# Fitting a nanobody to a DUF5666 protein

A glutamate sits in the middle of three consecutive acidic residues in a target loop, near a hydrophobic patch of methionine, leucine and valine. What should a nanobody offer such a surface? The target is a DUF5666 domain-containing protein from Fodinibius. Nobody has measured binding here: every structure and outcome is a computed prediction.

Target: MGRITKLLFVLLIAVTITQCNNINSTPDTDLHFEGEVTYMELEGGFWAVQTDEETYEPTNLPSEFQKDGLEVTVSANIEENMGSIRMVGPIIRIVDIAKR

Starting nanobody: EVQLQASGGGFVQPGGSLRLSCAASGYTSKILGMGWFRQAPGKEREFVSAISTKKGDKTYYADSVKGRFTISRDNSKNTVYLQMNSLRAEDTATYYCAPGFSANPRGFPTNEDYWGQGTQVTVSS

Here is the predicted structure of the unmutated complex.
Amino acid sequence: MGRITKLLFVLLIAVTITQCNNINSTPDTDLHFEGEVTYMELEGGFWAVQTDEETYEPTNLPSEFQKDGLEVTVSANIEENMGSIRMVGPIIRIVDIAKR
Amino acid sequence: EVQLQASGGGFVQPGGSLRLSCAASGYTSKILGMGWFRQAPGKEREFVSAISTKKGDKTYYADSVKGRFTISRDNSKNTVYLQMNSLRAEDTATYYCAPGFSANPRGFPTNEDYWGQGTQVTVSS
Repeated sequence: MGRITKLLFVLLIAVTITQCNNINSTPDTDLHFEGEVTYMELEGGFWAVQTDEETYEPTNLPSEFQKDGLEVTVSANIEENMGSIRMVGPIIRIVDIAKR
Repeated sequence: EVQLQASGGGFVQPGGSLRLSCAASGYTSKILGMGWFRQAPGKEREFVSAISTKKGDKTYYADSVKGRFTISRDNSKNTVYLQMNSLRAEDTATYYCAPGFSANPRGFPTNEDYWGQGTQVTVSS
């Protein structure tokens, strides 16, 4: 009798912790990174967000973030239905972006 | 526009050494790396080595050149060097340097206009 009651109590606590963990402030996207907005003077020019390892080409960089050298935190999805990387890196769709 | 110039090629005997240089000018502040590729006649272009420009000189080598080639960088001149030791006949090729917009070798442009002129390395047997 006491062992079954203790197991149920532990299960209720675990469910509560899981529910609290499911309430998070970060988007559930393919990518989460810190980077620098950069204007790429290639192929007629385009806006990118660079990390130390990649150059991402966003389809939807908001105009208020279109400042060369601007440091940002980005959550984004990779645009898999776009063609191969033609110049610099993956094409992304930004879900959330903030100045750092 | 970024402009890259490879130099330092020549003729060398098997087991010999050469040092290649790649000087970059123009649009250099947004390059994430510089890399070496080679192409022998009748063969596809092949990755040789790359170095990052922003992440503590992280280096990459093709398996065929590991332990024999060393890539390095001079930040003050936007110049990358490839020290090639223990050269073999199969290292004979035209060597090109290219700008990288990714640390991953796949992130180098495929358009040869970015690669500039190559430099010939011939290892005579």

Numbering runs sequentially along each chain, without an antibody scheme. That glutamate is target Glu53. Swaps are always in the nanobody, and each variant is made from and compared with the incumbent, the best design so far.

## K55S and N111Y

Problem: In CDR2, Lys55 lies against target Asp52 and forms a salt bridge with Glu53. In CDR3, Asn111 grazes target Glu43. What do serine and tyrosine do in their places?

Solution: Predicted binding is about the same, and the incumbent stays. Ser55 makes no lasting contact, Tyr111 meets target Met87, and binder Tyr27 loses a hydrogen bond. Gains and losses may cancel.

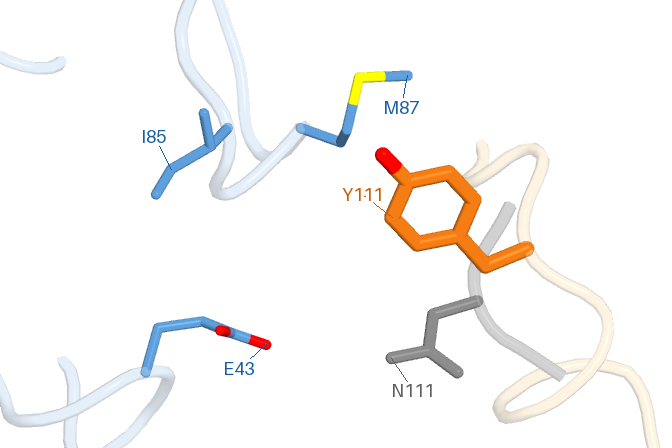
N111Y near target Glu43 and Met87, with the old side chain gray, the new one orange and target residues blue. In every panel, a dashed line is a polar contact in that particular model; only those that persist from model to model count as bonds in the text.

## L32I, F101A and G107S

Problem: Leu32 in CDR1 rests on target Gln50 and the acidic loop, Asp52 to Glu54. In CDR3, Phe101 covers target Met40, Leu42 and Val88, while Gly107 brushes Met87 and Val88. How does this trio fare?

Solution: Predicted affinity falls, and the variant cannot be placed reliably. Removing the phenyl ring plausibly uncovers the hydrophobic patch, though any of the swaps could contribute.

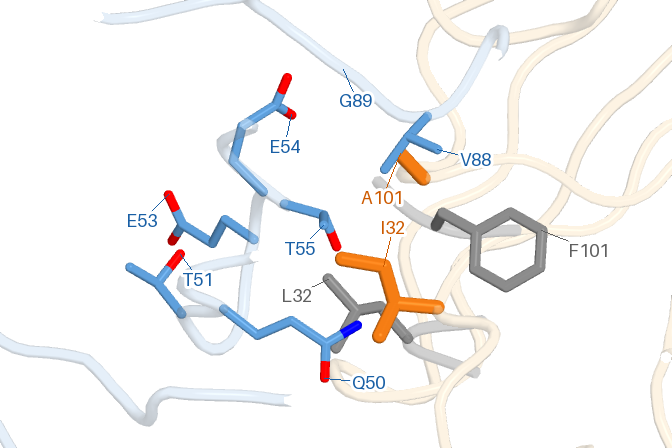
F101A and L32I near target Gln50, Glu53 and Val88.

## K54E and G107R

Problem: Lys54 in CDR2 lightly touches target Gln50 and Asp52, and Gly107 skims Met87 and Val88. What follows from reversing one charge and adding another?

Solution: The variant is predicted to bind more weakly, with an uncertain pose. Glutamate may be repelled by the acidic loop, or arginine may lack room.

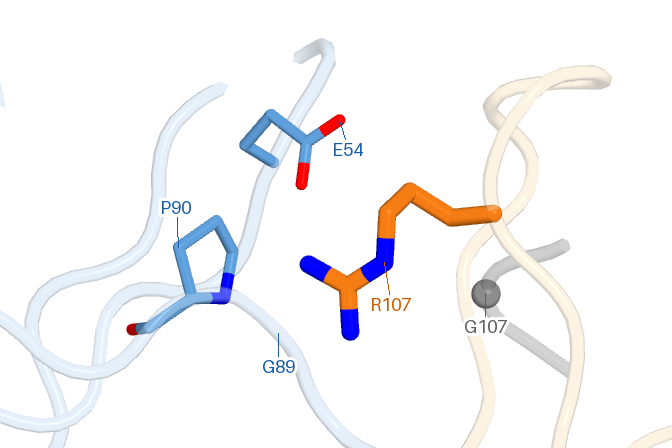
G107R near target Glu54, Gly89 and Pro90.

## F101I, A103N and Y114M

Problem: Phe101 covers the hydrophobic patch, and its backbone bonds to target Thr55. Ala103 pairs backbones with target Glu53. Tyr114 touches target Leu42 and hydrogen-bonds to Glu43. What do these CDR3 swaps bring?

Solution: Together they are predicted to be damaging, and no dependable pose emerges. Isoleucine may be a poor substitute for a flat ring, but its effect is not isolated.

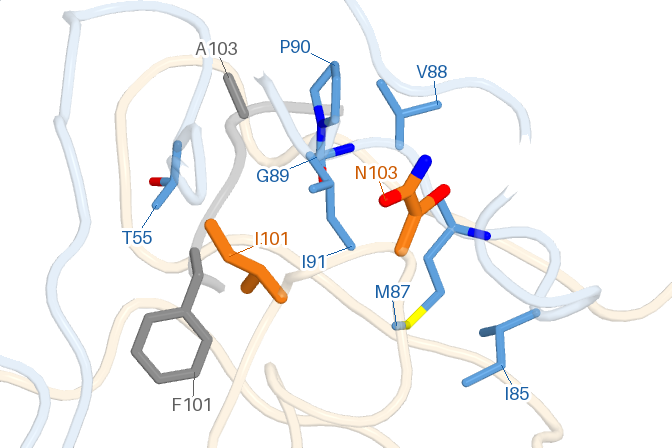
F101I and A103N near target Thr55, Val88 and Pro90.

## S102Y and A103K

Problem: Ser102 hydrogen-bonds to target Glu54 and the backbone of Glu53, and Ala103 nestles against Glu53. How do larger side chains fare here?

Solution: Predicted binding is weaker, and the placement is doubtful. Lysine suits an acidic neighborhood in principle, but where backbones approach closely, size may matter more than charge.

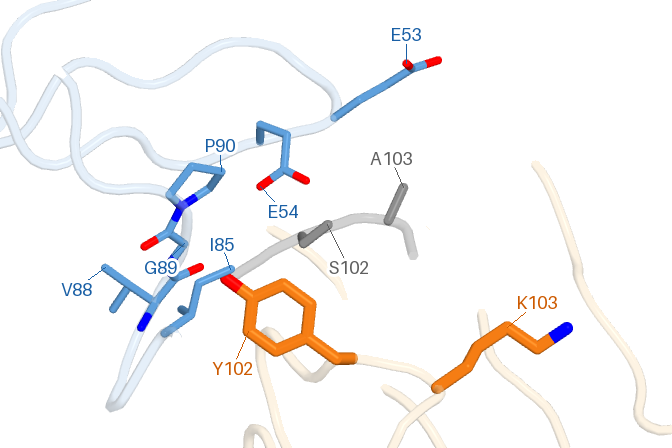
S102Y and A103K overlaid on the earlier pose, near target Glu53, Glu54 and Val88.

## L32F and G107S

Problem: Leu32 leans on target Gln50 and the acidic loop, while Gly107 just reaches Met87 and Val88. What happens when both grow?

Solution: The pair is predicted to weaken binding and leaves the pose unresolved. Position 32 may need leucine's shape, but G107S also accompanied L32I and could explain both results.

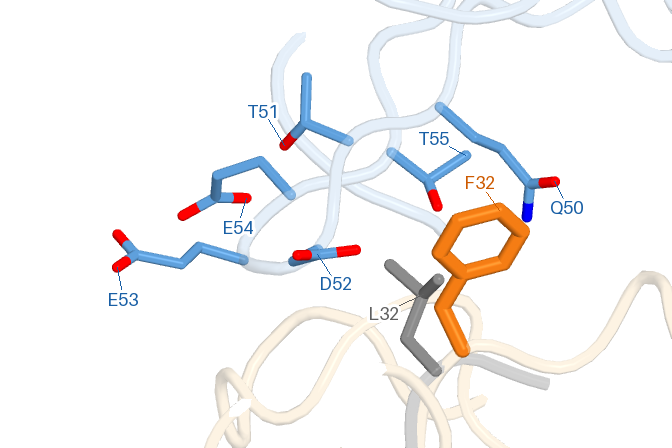
L32F near target Gln50, Asp52 and Glu53.

## K55R and G56K

Problem: Lys55 forms a salt bridge with target Glu53, and Gly56 has no regular partner. What does extra positive charge do?

Solution: It is predicted to be tolerated, with no real gain, so the incumbent remains. Arg55 only grazes target Glu53, and Lys56 finds no stable contact. The original salt bridge appears dispensable.

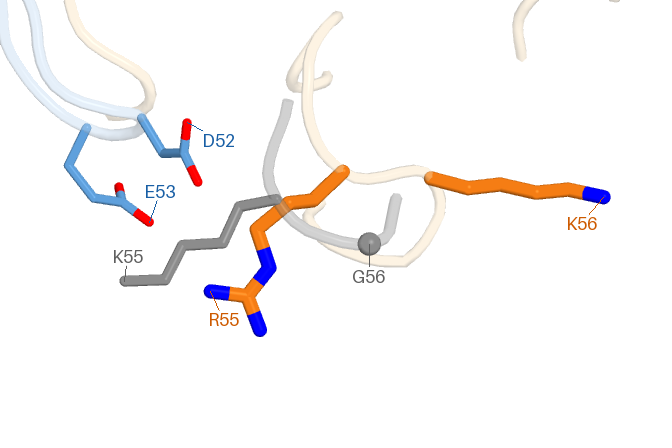
K55R and G56K near target Asp52 and Glu53.

## K55Y and Y114I

Problem: Lys55 meets target Asp52 and Glu53, while Tyr114 meets Leu42 and Glu43. What if the first gains a ring and the second loses one?

Solution: Predicted affinity falls, with no trustworthy pose. Since serine at 55 was tolerated, tyrosine's bulk or the loss of Tyr114's contacts seems a likelier cause than lost charge.

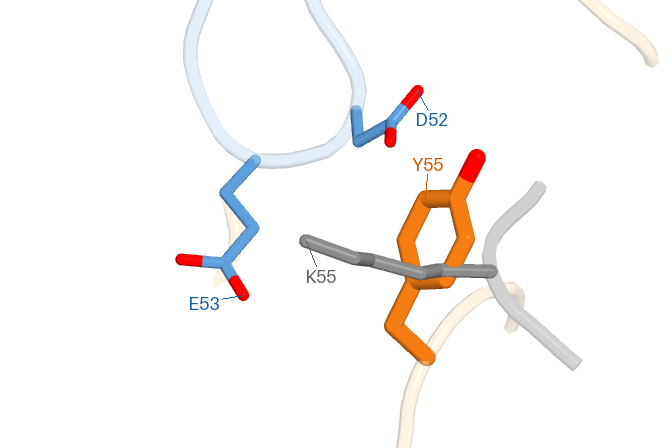
K55Y near target Asp52 and Glu53.

## G33Y and D113A

Problem: Neither Gly33 in CDR1 nor Asp113 in CDR3 holds a contact with the target. Do swaps here matter?

Solution: The variant is predicted to bind more tightly and becomes the incumbent. Tyr33 hydrogen-bonds to the backbone of target Glu53, while Ala113 stays out of contact. The new bond may help, as may shedding a negative charge near an acidic target.

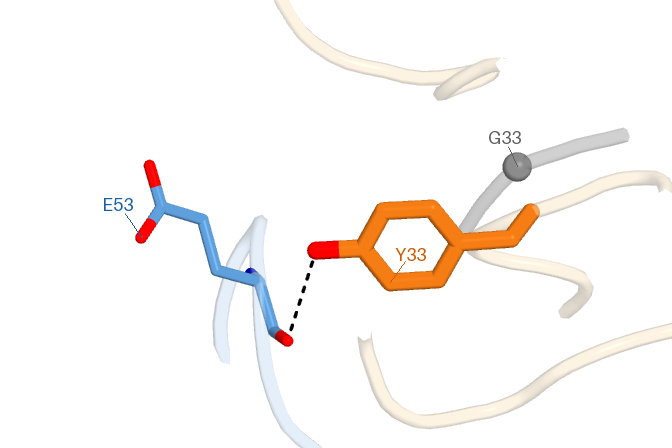
G33Y near target Glu53.

## K54R, N104S and P105W

Problem: Lys54 now rests on target Asp52, while Asn104 and Pro105 in CDR3 have no settled contacts. How does changing all three play out?

Solution: Predicted binding is much weaker, and the variant finds no convincing pose. Arginine keeps the charge, so its broader tip or a reshaped CDR3 may be responsible.

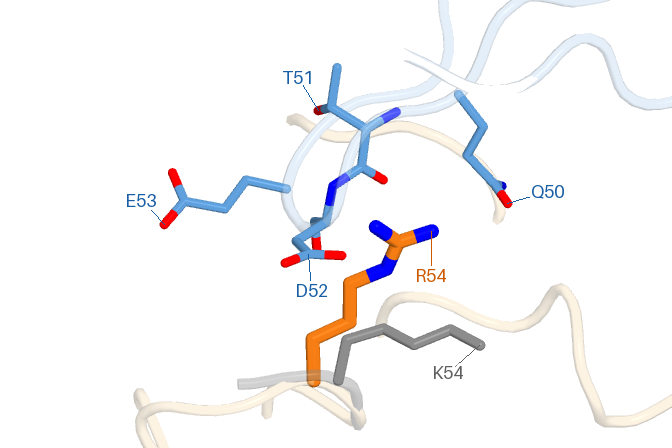
K54R overlaid on the earlier pose, near target Gln50, Asp52 and Glu53.

## L32H, Y33H and K58H

Problem: Leu32 lines the acidic loop, Tyr33 bonds to target Glu53's backbone, and Lys58 in CDR2 now forms a salt bridge with that glutamate. What does histidine do at all three?

Solution: Predicted affinity falls sharply, and the pose is unreliable. Mostly uncharged at neutral pH, histidine probably reproduces neither lysine's charge, tyrosine's reach nor leucine's packing.

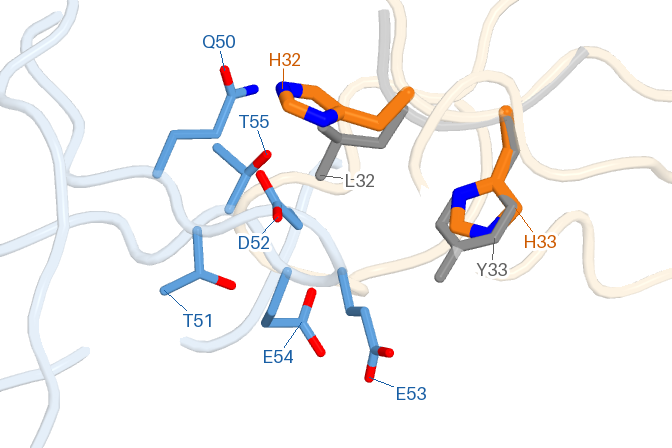
L32H and Y33H overlaid on the earlier pose, near target Gln50, Asp52 and Glu53.

## K54R and P105W

Problem: Lys54 touches target Asp52, and Pro105 has no steady partner. What do these two swaps do without N104S?

Solution: They are predicted to be severely damaging, again without a credible pose. N104S is therefore not needed for the drop, but the other two remain entangled.

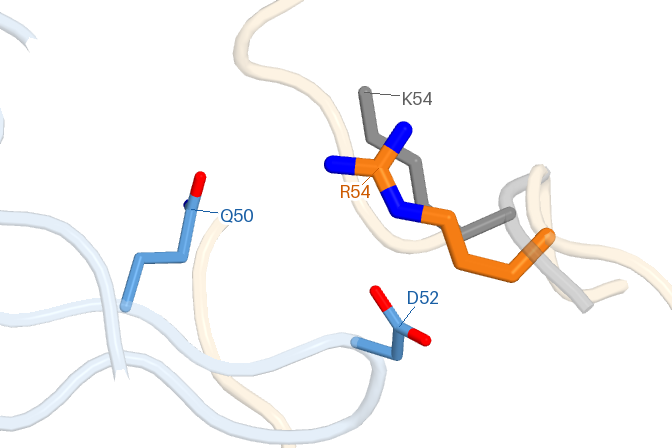
K54R overlaid on the earlier pose, near target Gln50 and Asp52.

## N104S, P105W and R106I

Problem: Asn104 and Pro105 lack stable contacts, and Arg106 lies on target Met87. What comes of rewriting this stretch of CDR3?

Solution: Predicted binding is stronger, and this variant takes over as incumbent. The pose shifts: Ser104 brushes target Glu54, Ile106 meets Val10, and binder Asn111 gains a hydrogen bond to Glu43. Trp105 holds no contact. K54R now looks the likelier cause of the earlier drops, unless R106I compensates for the tryptophan.

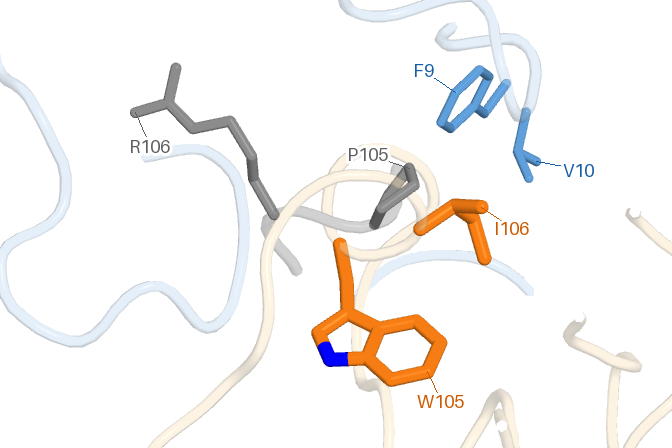
P105W and R106I near target Phe9 and Val10, with the old binder overlaid on the new pose.

## N111Y and Y114M

Problem: Asn111 touches and hydrogen-bonds to target Glu43, and Tyr114 rests on Leu42. How do these previously tried swaps behave together?

Solution: The pair is predicted to be advantageous and is carried forward. Tyr111 packs against target Glu43, Arg86 and Val88 and hydrogen-bonds to Arg86's backbone, while Met114 keeps the Leu42 contact. Tyrosine's wider reach is a plausible reason. Its earlier variant made no headway, so partner swaps or pose probably matter.

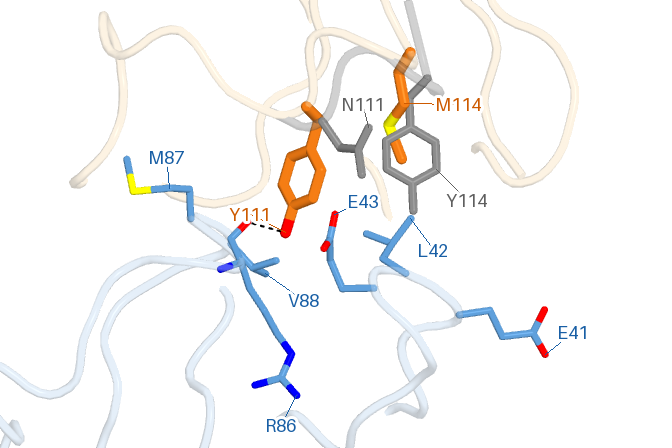
N111Y and Y114M near target Leu42, Glu43, Arg86 and Val88.

## Y33N, W105D and Y111F

Problem: Tyr33 holds target Glu53, Trp105 now lies on Met87 and Gly89, and Tyr111 bonds to Arg86's backbone. What happens when all three aromatics change?

Solution: The variant is predicted to bind far more weakly. Asn33 loses contact, and Phe111 still packs but lacks the hydrogen-bonding hydroxyl. Asp105 trades its packing for a salt bridge to target Arg86, apparently too little to offset the losses.

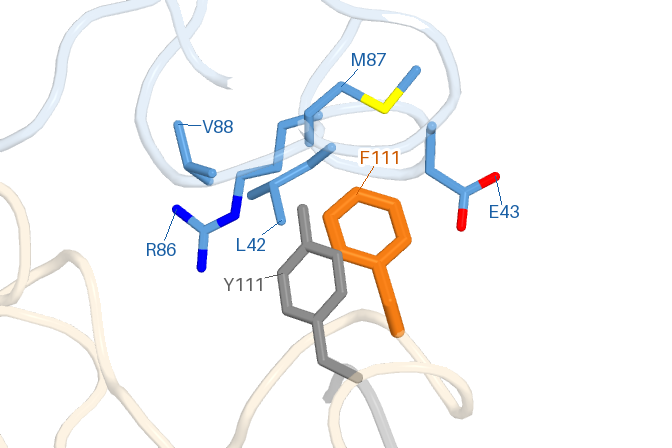
Y111F near target Leu42, Glu43, Arg86 and Val88.

## L32D and Y33T

Problem: Leu32 sits along the acidic loop, and Tyr33 both touches and bonds to target Glu53. How do small polar residues compare?

Solution: Predicted binding is far weaker, with no clear pose. Aspartate probably meets repulsion among the target's carboxylates, and threonine is likely too short to replace tyrosine.

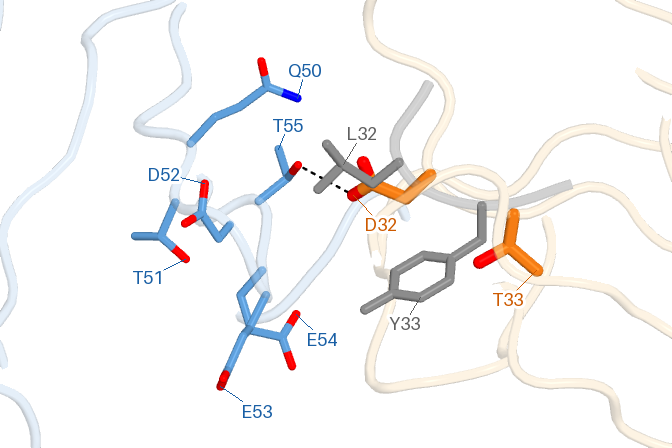
L32D and Y33T near target Asp52, Glu53 and Glu54.

## S102G and W105F

Problem: Ser102 hydrogen-bonds to target Glu54, and Trp105 covers Met87 and Gly89. What does trimming both do?

Solution: Predicted affinity rises, giving a new incumbent. Phe105 adds target Val88 to those contacts, Gly102 lightly touches Glu53, Glu54, Thr55 and Val88, and binder Met114 leaves Leu42. The smaller residues may let CDR3 settle closer, outweighing the lost hydrogen bond.

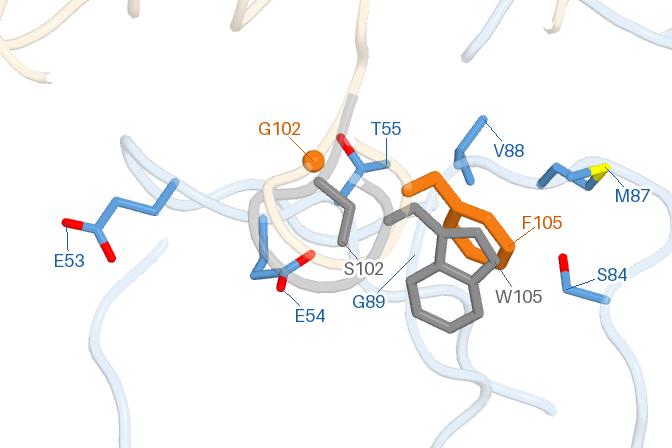
W105F and S102G near target Glu54, Met87, Val88 and Gly89.

## F101R, S104A and T110V

Problem: Phe101 spans target Met40, Leu42 and Val88, Ser104 hydrogen-bonds to Glu54, and Thr110 touches Met87. What do arginine, alanine and valine make of these sites?

Solution: They are predicted to weaken binding greatly. Arg101 loses target Met40 and one backbone bond to Thr55, while Ala104 and Val110 barely reach their partners. Binder Ala103 and Phe105 also lose contacts. A charge on the hydrophobic patch and a missing serine hydroxyl may together loosen CDR3.

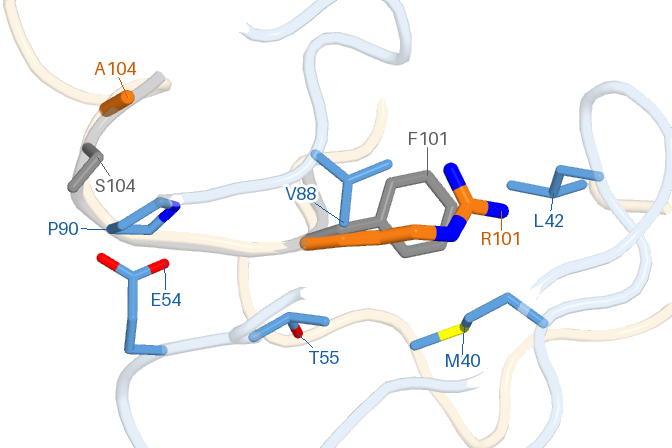
F101R and S104A near target Met40, Leu42, Glu54 and Val88.

## K55Y and T110W

Problem: Lys55 now forms its salt bridge with target Asp52, and Thr110 rests on Met87. What do aromatic rings offer here?

Solution: Predicted binding is weaker, so the incumbent stands. Tyr55 touches target Asp52 without the salt bridge, and Trp110 has no lasting contact. Binder Lys58 gains a bridge to Glu53, but Lys54 loses Asp52 and Tyr111 loses Val88. The added bulk may displace these neighbors.

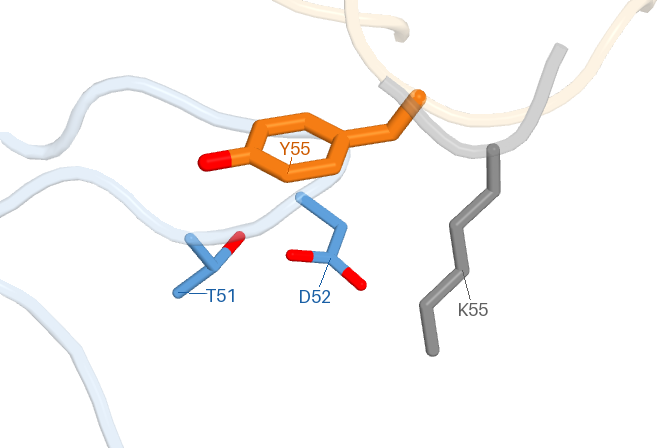
K55Y near target Thr51 and Asp52.

## What this target wants

The best design carries G33Y, S102G, N104S, P105F, R106I, N111Y, D113A and Y114M. It is predicted to bind far more tightly than the start, with a confidently modelled interface.

Final nanobody: EVQLQASGGGFVQPGGSLRLSCAASGYTSKILYMGWFRQAPGKEREFVSAISTKKGDKTYYADSVKGRFTISRDNSKNTVYLQMNSLRAEDTATYYCAPGFGASFIGFPTYEAMWGQGTQVTVSS

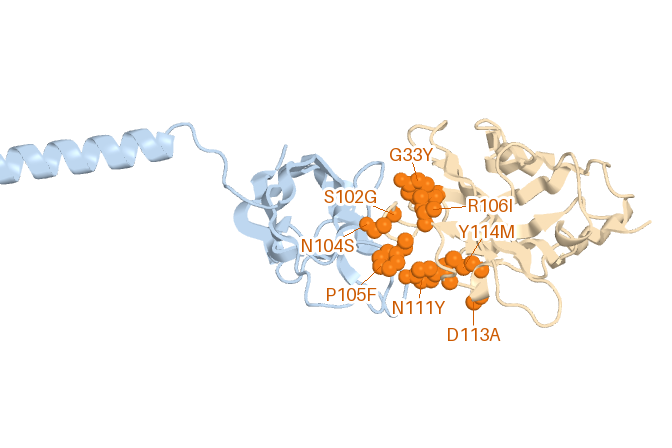
The final complex, with the target pale blue, the binder pale orange and side chains that differ from the start as orange spheres.

On the hydrophobic patch, the predictions favor aromatic rings: Phe101 over target Met40, Leu42 and Val88, Phe105 over Met87 to Gly89, and Tyr111 bonding to Arg86's backbone. Binder Phe108 and Thr110 add packing on target Met87.

Along the acidic loop, they favor Leu32 for packing, Tyr33 for reaching target Glu53's backbone, and lysines at 54 and 55 beside Asp52, although 55 tolerates some change. Small residues at binder positions 102 to 104 suit the close approach to target Glu53 and Glu54. Binder Lys30, never varied, forms a salt bridge with target Asp68.

The predictions disfavor acids facing the acidic loop, replacing Phe101 or Lys54, and bulk at 102, 103 or 110. Every swap came with others, so these preferences are inferences from combinations.